Researcher: The target is a bacterial phage gp6-like head-tail connector protein: MIVTLNEAKKYLRVDHDDDDTIIRKFIRAAETLCEGTLRKAVEPVPINKVAALFAVAYLYEHRESADMDELTRMLRYILATEREVAF

The starting nanobody, numbered sequentially along its chain, is: QVQLQESGGGLVQAGGSLRLSCTTSGFTGRILLDSWFRQAPGEEREFVGAILAATGYADYADSVKGRFTISRDNAKNTFYLQMNSLKTEDTAVYYCARLLKDSRGRVAQVWGQGTQVTVSS

Modelled complex:
Amino acid sequence: MIVTLNEAKKYLRVDHDDDDTIIRKFIRAAETLCEGTLRKAVEPVPINKVAALFAVAYLYEHRESADMDELTRMLRYILATEREVAF
Amino acid sequence: QVQLQESGGGLVQAGGSLRLSCTTSGFTGRILLDSWFRQAPGEEREFVGAILAATGYADYADSVKGRFTISRDNAKNTFYLQMNSLKTEDTAVYYCARLLKDSRGRVAQVWGQGTQVTVSS
């Protein structure tokens, strides 16, 4: 896992323990989505951590109303390491 | 249409500083993620750093961590890359990118045209 519960809580600005169980579920979901997008294990490098935290924040904000296809598309954008030259 | 325009590139001596700007025009909606990439001649594009719009969390490639900082000015639809302690290895074309969501829920990533940064020794 590349995101700890404490890191996620700090990022989400959550300073209580009431949501620890759901946040742990979101962390697992975020890392699974990143693995699916990368088609390999999620290495602990900065872009992967940014992507995982983006996904955790998305899931925390939307909960049961999350659009998983939208989230997956957003992660594909974030995790792309190459850009087509814009001209 | 949505356009991103980089500015602030140029020639600078090693040890110097530059601030790049990326200004968005033609867009109303949510900014989800702001990022910087760079590409030196003959090399693959390299991630430089990103900032998550919702909370301001930022992280950077190890090669620039501690020297580069991303910031935002939402009132001007602009985000920045502050580059300090520049090295000749930082010479590259720098590209900004924004992940956007419009009022209809459409998501897209938009790229700038690039700005040259040249660090001389």
């Amino acid at each position: 896992m590349i995101v700890t519960l404490n890191e996620a809580k700090k990022y989400l600005r959550v300073d209580h323990d009431d949501d620890d169980t759901i946040i742990r579920k979101f962390i697992r979901a975020a890392e699974t989505l990143c693995e699916g997008t990368l088609r390999k294990a999620v290495e602990p490098v900065p872009i992967n951590k940014v992507a995982a935290l983006f996904a955790v924040a998305y899931l925390y904000e939307h909960r049961e109303s999350a659009d998983m296809d939208e989230l997956t598309r957003m992660l594909r954008y974030i995790l792309a390491t190459e850009r087509e030259v814009a001209f | 249409q949505v356009q991103l325009q980089e500015s602030g590139g140029g020639l600078v001596q090693a040890g110097g500083s530059l601030r790049l700007s990326c200004t968005t025009s033609g867009f109303t909606g949510r900014i989800l993620l702001d990022s910087w990439f760079r590409q030196a001649p003959g090399e693959e594009r390299e991630f430089v750093g990103a900032i998550l719009a919702a909370t301001g969390y930022a992280d950077y490639a190890d090669s620039v961590k501690g020297r580069f900082t991303i910031s935002r000015d939402n009132a001007k639809n602009t985000f920045y890359l502050q580059m300090n302690s520049l090295k000749t290895e930082d010479t590259a074309v720098y590209y900004c990118a924004r992940l956007l969501k419009d009022s209809r829920g459409r998501v897209a990533q938009v790229w700038g045209q690039g700005t040259q940064v040249t660090v001389s020794s």

Modeller: All structures and binding effects here are computed rather than measured, and may be mistaken.

Researcher: Does the nanobody replacement L99A push predicted affinity up or down?

Modeller: Down, by a lot. L99 in CDR3 rests against the target's M74, Y77 and I78, and with alanine there is no reliable bound arrangement. A methyl group is probably too short to cover that hydrophobic patch. The starting design remains the incumbent, the best so far, on which each candidate is built.

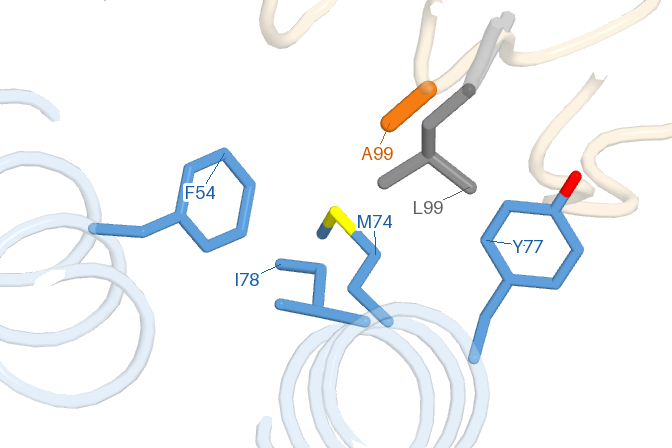
L99A beside target F54, M74, Y77 and I78, with the old side chain gray, the new one orange and target residues blue. Each close-up shows one of several predicted models, with close polar atoms joined by dashes; a bond that most other predictions lack is treated as absent in the text.

Researcher: Claim: L32V is predicted to bind better than the incumbent. Agree or disagree?

Modeller: Disagree; it is predicted to bind worse. Both side chains at this CDR1 position touch target F54, but the shorter valine may meet the ring less snugly. Leucine stays.

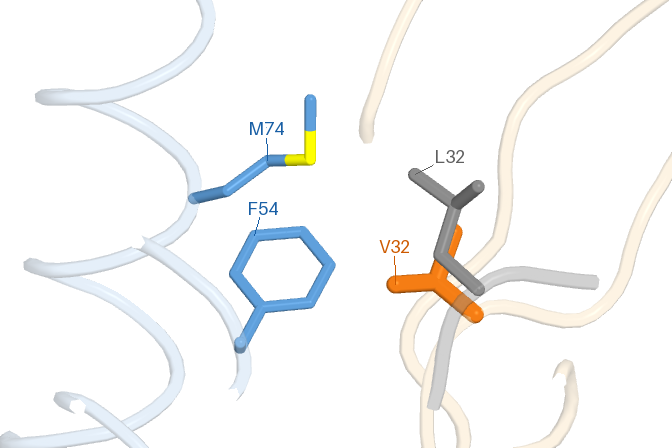
L32V with target F54 and M74.

Researcher: What does Y57M do to affinity?

Modeller: It sharply reduces predicted affinity, so we keep tyrosine. Y57 in CDR2 lies against target Y11 and L53, whereas the methionine candidate cannot be placed with confidence. A flexible chain seems a poor substitute for a broad, rigid ring.

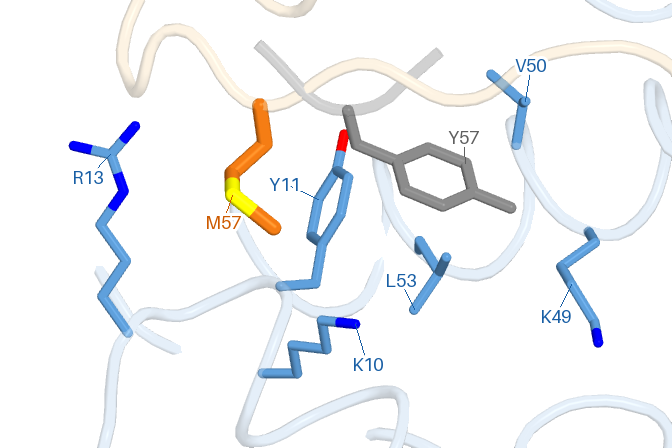
Y57M with target K10, Y11, R13, K49, V50 and L53.

Researcher: Is A108W a poorer binder than the incumbent?

Modeller: No, it is modelled as about equivalent. A108 in CDR3 only grazes target Y77. Tryptophan makes fuller contact with it, and binder L32 also reaches target M74. The added contact brings no clear benefit, so alanine stays.

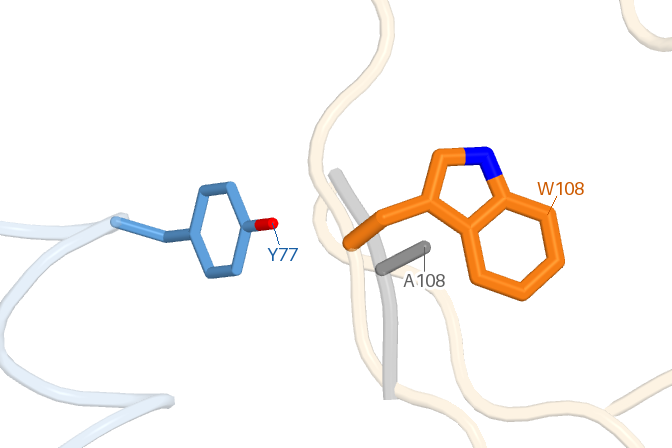
A108W beside target Y77.

Researcher: Does L52I leave binding unchanged?

Modeller: No, predicted binding goes up. L52 in CDR2 touches target Y11, V50 and F54. Isoleucine keeps those and adds target L53, while the binder's framework F37 meets target I47. Branching closer to the backbone may fit this helical surface better, with no change in size. L52I is carried forward.

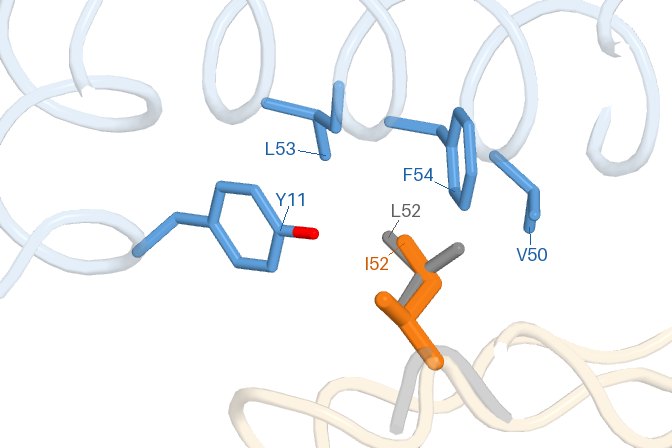
L52I with target Y11, V50, L53 and F54.

Researcher: Which way does T55D move affinity?

Modeller: Far down in the prediction, so it is dropped. T55 in CDR2 leans on target Y11 and has a backbone hydrogen bond to target R13. Aspartate yields no dependable complex. Despite the nearby arginine, a charge may be costly to shield from water against the tyrosine ring.

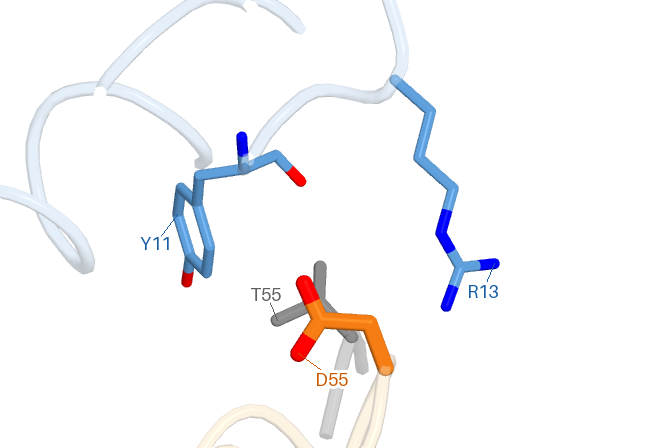
T55D laid onto the earlier design's pose, with target Y11 and R13.

Researcher: Suppose I claim that Y57D binds better than the incumbent. Do you agree?

Modeller: No, it is expected to bind far worse. Binder Y57 now covers target Y11, V50 and L53, and with aspartate no convincing binding mode emerges. A small, charged group presumably cannot replace a ring on that largely nonpolar surface. Tyrosine stays.

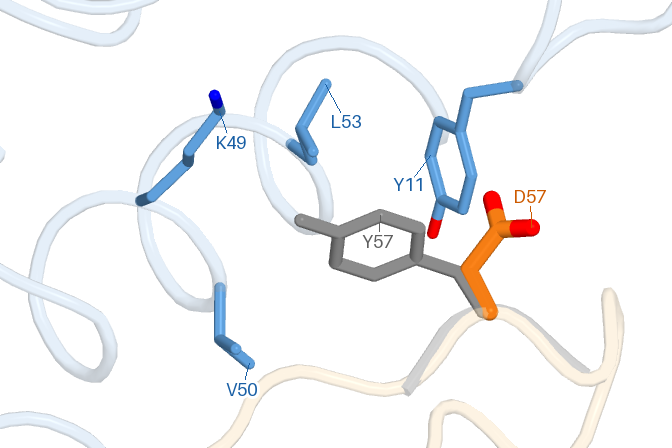
Y57D laid onto the earlier design's pose, with target Y11, K49, V50 and L53.

Researcher: What is the effect of L100V on affinity?

Modeller: It leaves predicted affinity about where it is. Neither residue at this CDR3 position makes lasting contact with the target. Binder L32 picks up target M74, to no evident advantage, and the incumbent stands.

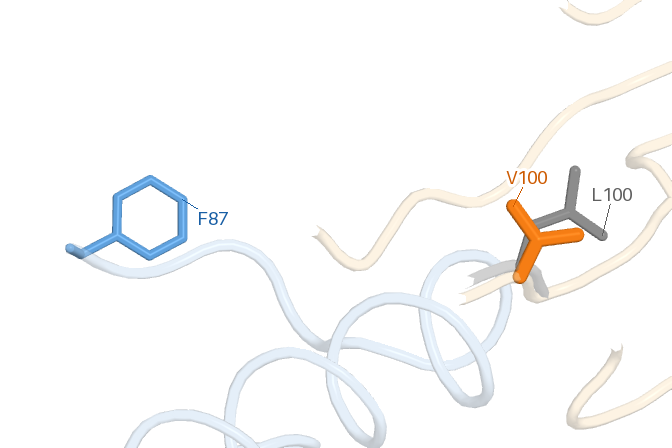
L100V with target F87.

Researcher: Is L100D a poorer binder than the incumbent?

Modeller: Yes, it is predicted to be poorer, so leucine stays. Aspartate likewise has no stable target contact. Elsewhere, binder F37 loses target I47, and binder Q109 loses a hydrogen bond to the backbone of target Y77, though binder L32 gains target M74. Since valine is tolerated, the charge may unsettle CDR3 indirectly, but the contacts don't establish that.

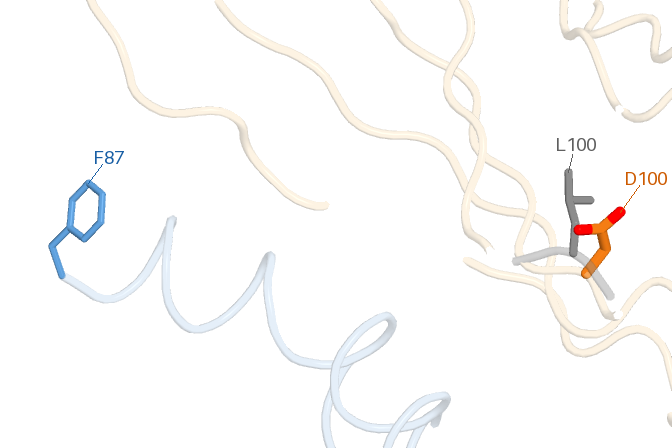
L100D with target F87.

Researcher: Is binding the same with L33K?

Modeller: No, computed binding falls steeply. L33 in CDR1 sits against target I78, and the lysine candidate has no trustworthy placement. Its charge probably lands in a hydrophobic spot with nothing to compensate it. We keep leucine.

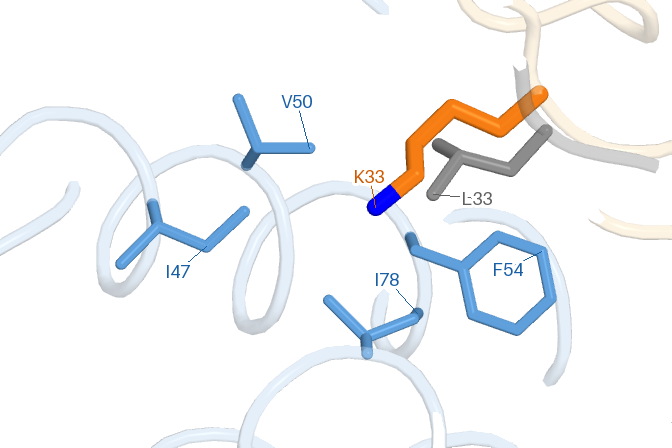
L33K with target I47, V50, F54 and I78.

Researcher: Does L33R send affinity up or down?

Modeller: Far down, by prediction, and it is set aside. Leucine's contact with target I78 again gives way to an uncertain complex. Arginine and lysine are both long and positively charged, which suggests a shared mismatch with this nonpolar site.

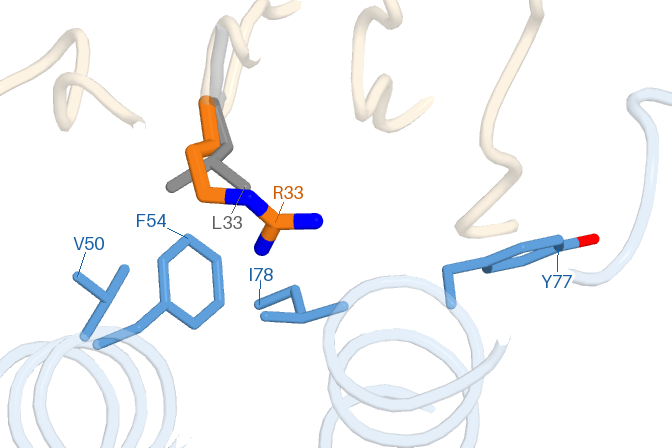
L33R laid onto the earlier design's pose, with target V50, F54, Y77 and I78.

Researcher: Claim: Y57V outperforms the incumbent. Agree or disagree?

Modeller: Disagree; modelled binding is far worse. Valine retains target Y11 but gives up V50 and L53. Binder D59 also loses target P46, while binder L32 gains target M74. Taken with methionine, this suggests that hydrophobicity alone is insufficient without the ring's reach and shape. Tyrosine stays.

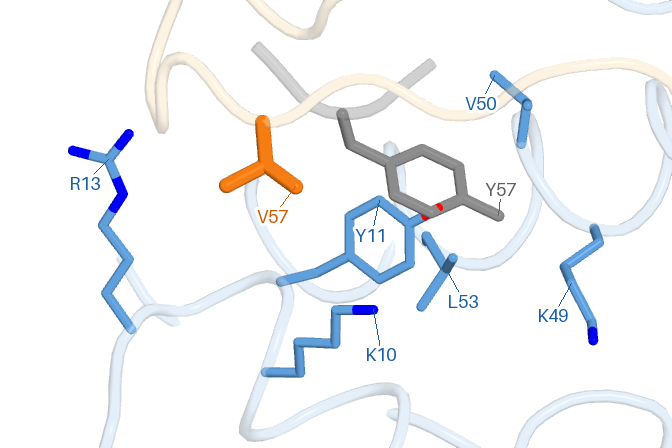
Y57V with target K10, Y11, R13, K49, V50 and L53.

Researcher: What happens to affinity with V107Y?

Modeller: Predicted affinity drops heavily, so we keep valine. V107 in CDR3 nestles against target E70, M74 and Y77, while the tyrosine candidate finds no well-defined position on the target. The ring may be too large for that space.

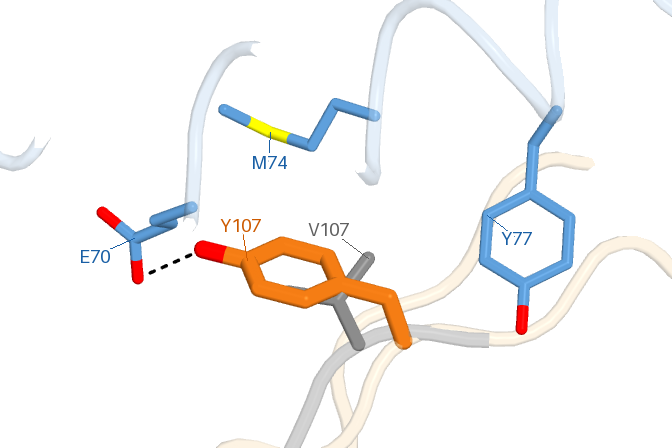
V107Y with target E70, M74 and Y77.

Researcher: Is L32Y a poorer binder than the incumbent?

Modeller: No, it is predicted to be far better. Leucine touches target F54, whereas tyrosine spans F54 and M74, plausibly because a ring packs well with both another aromatic and methionine's sulfur. Binder Y57 also gains target K49. The contact of binder F37 with target I47 disappears, as does the hydrogen bond from binder Q109 to target Y77, so neither seems essential. L32Y joins L52I in the incumbent.

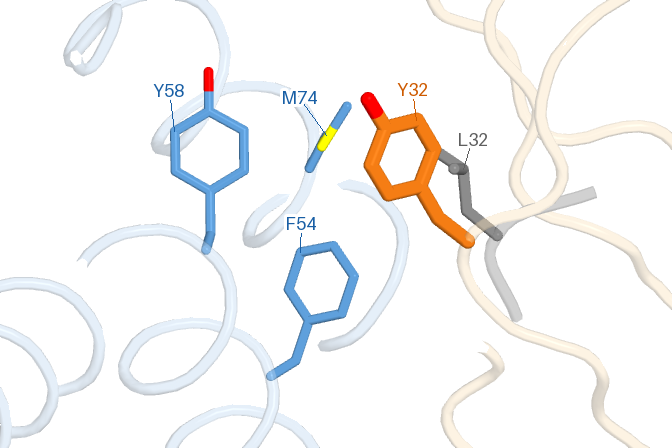
L32Y with target F54, Y58 and M74.

Researcher: Does Y32I leave binding unchanged?

Modeller: No, expected binding goes down greatly. Isoleucine holds target F54 but not M74. Binder R30 loses its salt bridge to target E61, binder Y57 loses target K49, and binder I52 trades target L53 for Y11. Like leucine and valine, isoleucine apparently fills this site less well than tyrosine, which stays.

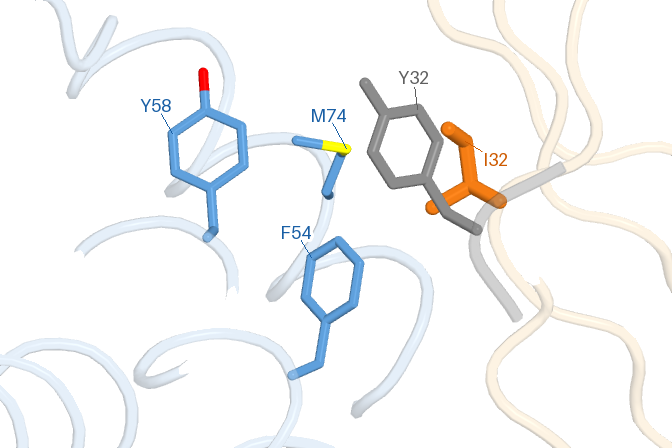
Y32I with target F54, Y58 and M74.

Researcher: On this incumbent, does T55D push affinity up or down?

Modeller: Far down again in the prediction, so it is not kept. Aspartate still touches target Y11, but the backbone hydrogen bond to target R13 is gone and the nanobody shifts. Binder Y57 loses target K49, while binder I52 gains target Y11. A penalty in both backgrounds suggests that aspartate itself suits this site poorly.

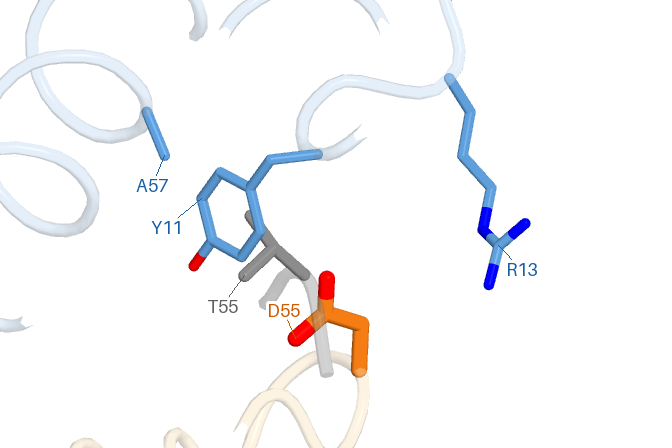
T55D with target Y11, R13 and A57.

Researcher: Claim: T55I binds better than the incumbent. Agree or disagree?

Modeller: Agree, it is predicted to bind better. Isoleucine also gives up the hydrogen bond to target R13, but keeps target Y11 and adds L53 and A57. Binder F37 regains target I47. Nonpolar packing seems worth more here than that bond, so aspartate's problem is more likely its charge. T55I is carried forward.

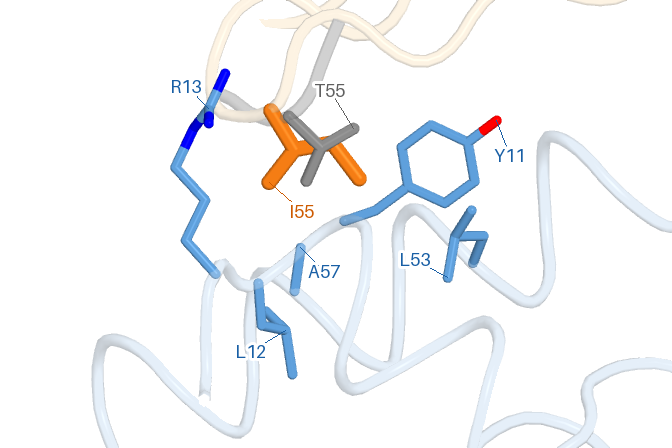
T55I with target Y11, L12, R13, L53 and A57.

Researcher: What does L33V do to affinity?

Modeller: It greatly reduces computed affinity, so leucine stays. Valine touches target F54 instead of I78. Binder Y32 loses target F54 and M74, and binder F37 loses target I47. New contacts, from binder I31 to target F54 and Y58 and from binder V107 to target R73, do not compensate. The shorter side chain appears to rearrange CDR1, so length probably matters here as well as being uncharged.

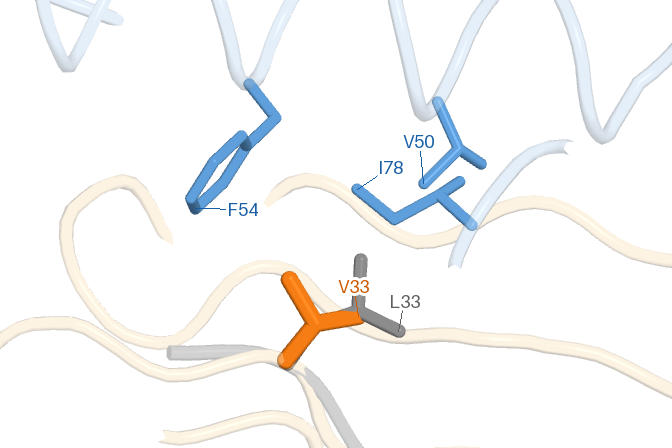
L33V with target V50, F54 and I78.

Researcher: Which candidate is best overall?

Modeller: L52I/L32Y/T55I, which has a confidently modelled interface and is predicted to bind far better than the start. Its sequence is: QVQLQESGGGLVQAGGSLRLSCTTSGFTGRIYLDSWFRQAPGEEREFVGAIIAAIGYADYADSVKGRFTISRDNAKNTFYLQMNSLKTEDTAVYYCARLLKDSRGRVAQVWGQGTQVTVSS

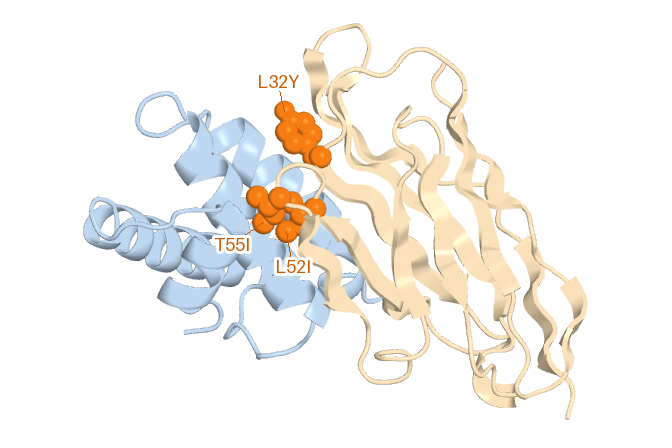
The whole final complex, with the target pale blue, the binder pale orange and side chains that differ from the start as orange spheres.

Researcher: What does this target want from a binder?

Modeller: The predictions favor closely fitted hydrophobic and aromatic side chains across its helices. In CDR1, that means tyrosine at 32 spanning target F54 and M74, and leucine at 33 reaching target I78. In CDR2, they favor isoleucines at 52 and 55 and tyrosine at 57, together covering target Y11, K49, V50, L53, F54 and A57. In CDR3, they favor leucine at 99 and a compact valine at 107, both against target M74 and Y77.

The modelled interface also has salt bridges from binder R30 and K101 to target E61 and E70 respectively, and framework F37 and F47 against target I47, though no candidate isolates their value.

The predictions argue against charge at binder positions 33, 55, 57 and 100, smaller side chains at 32, 33, 57 and 99, and a bulky ring at 107. Extra bulk at 108 is about neutral, so added surface seems to help only where its shape matches the target.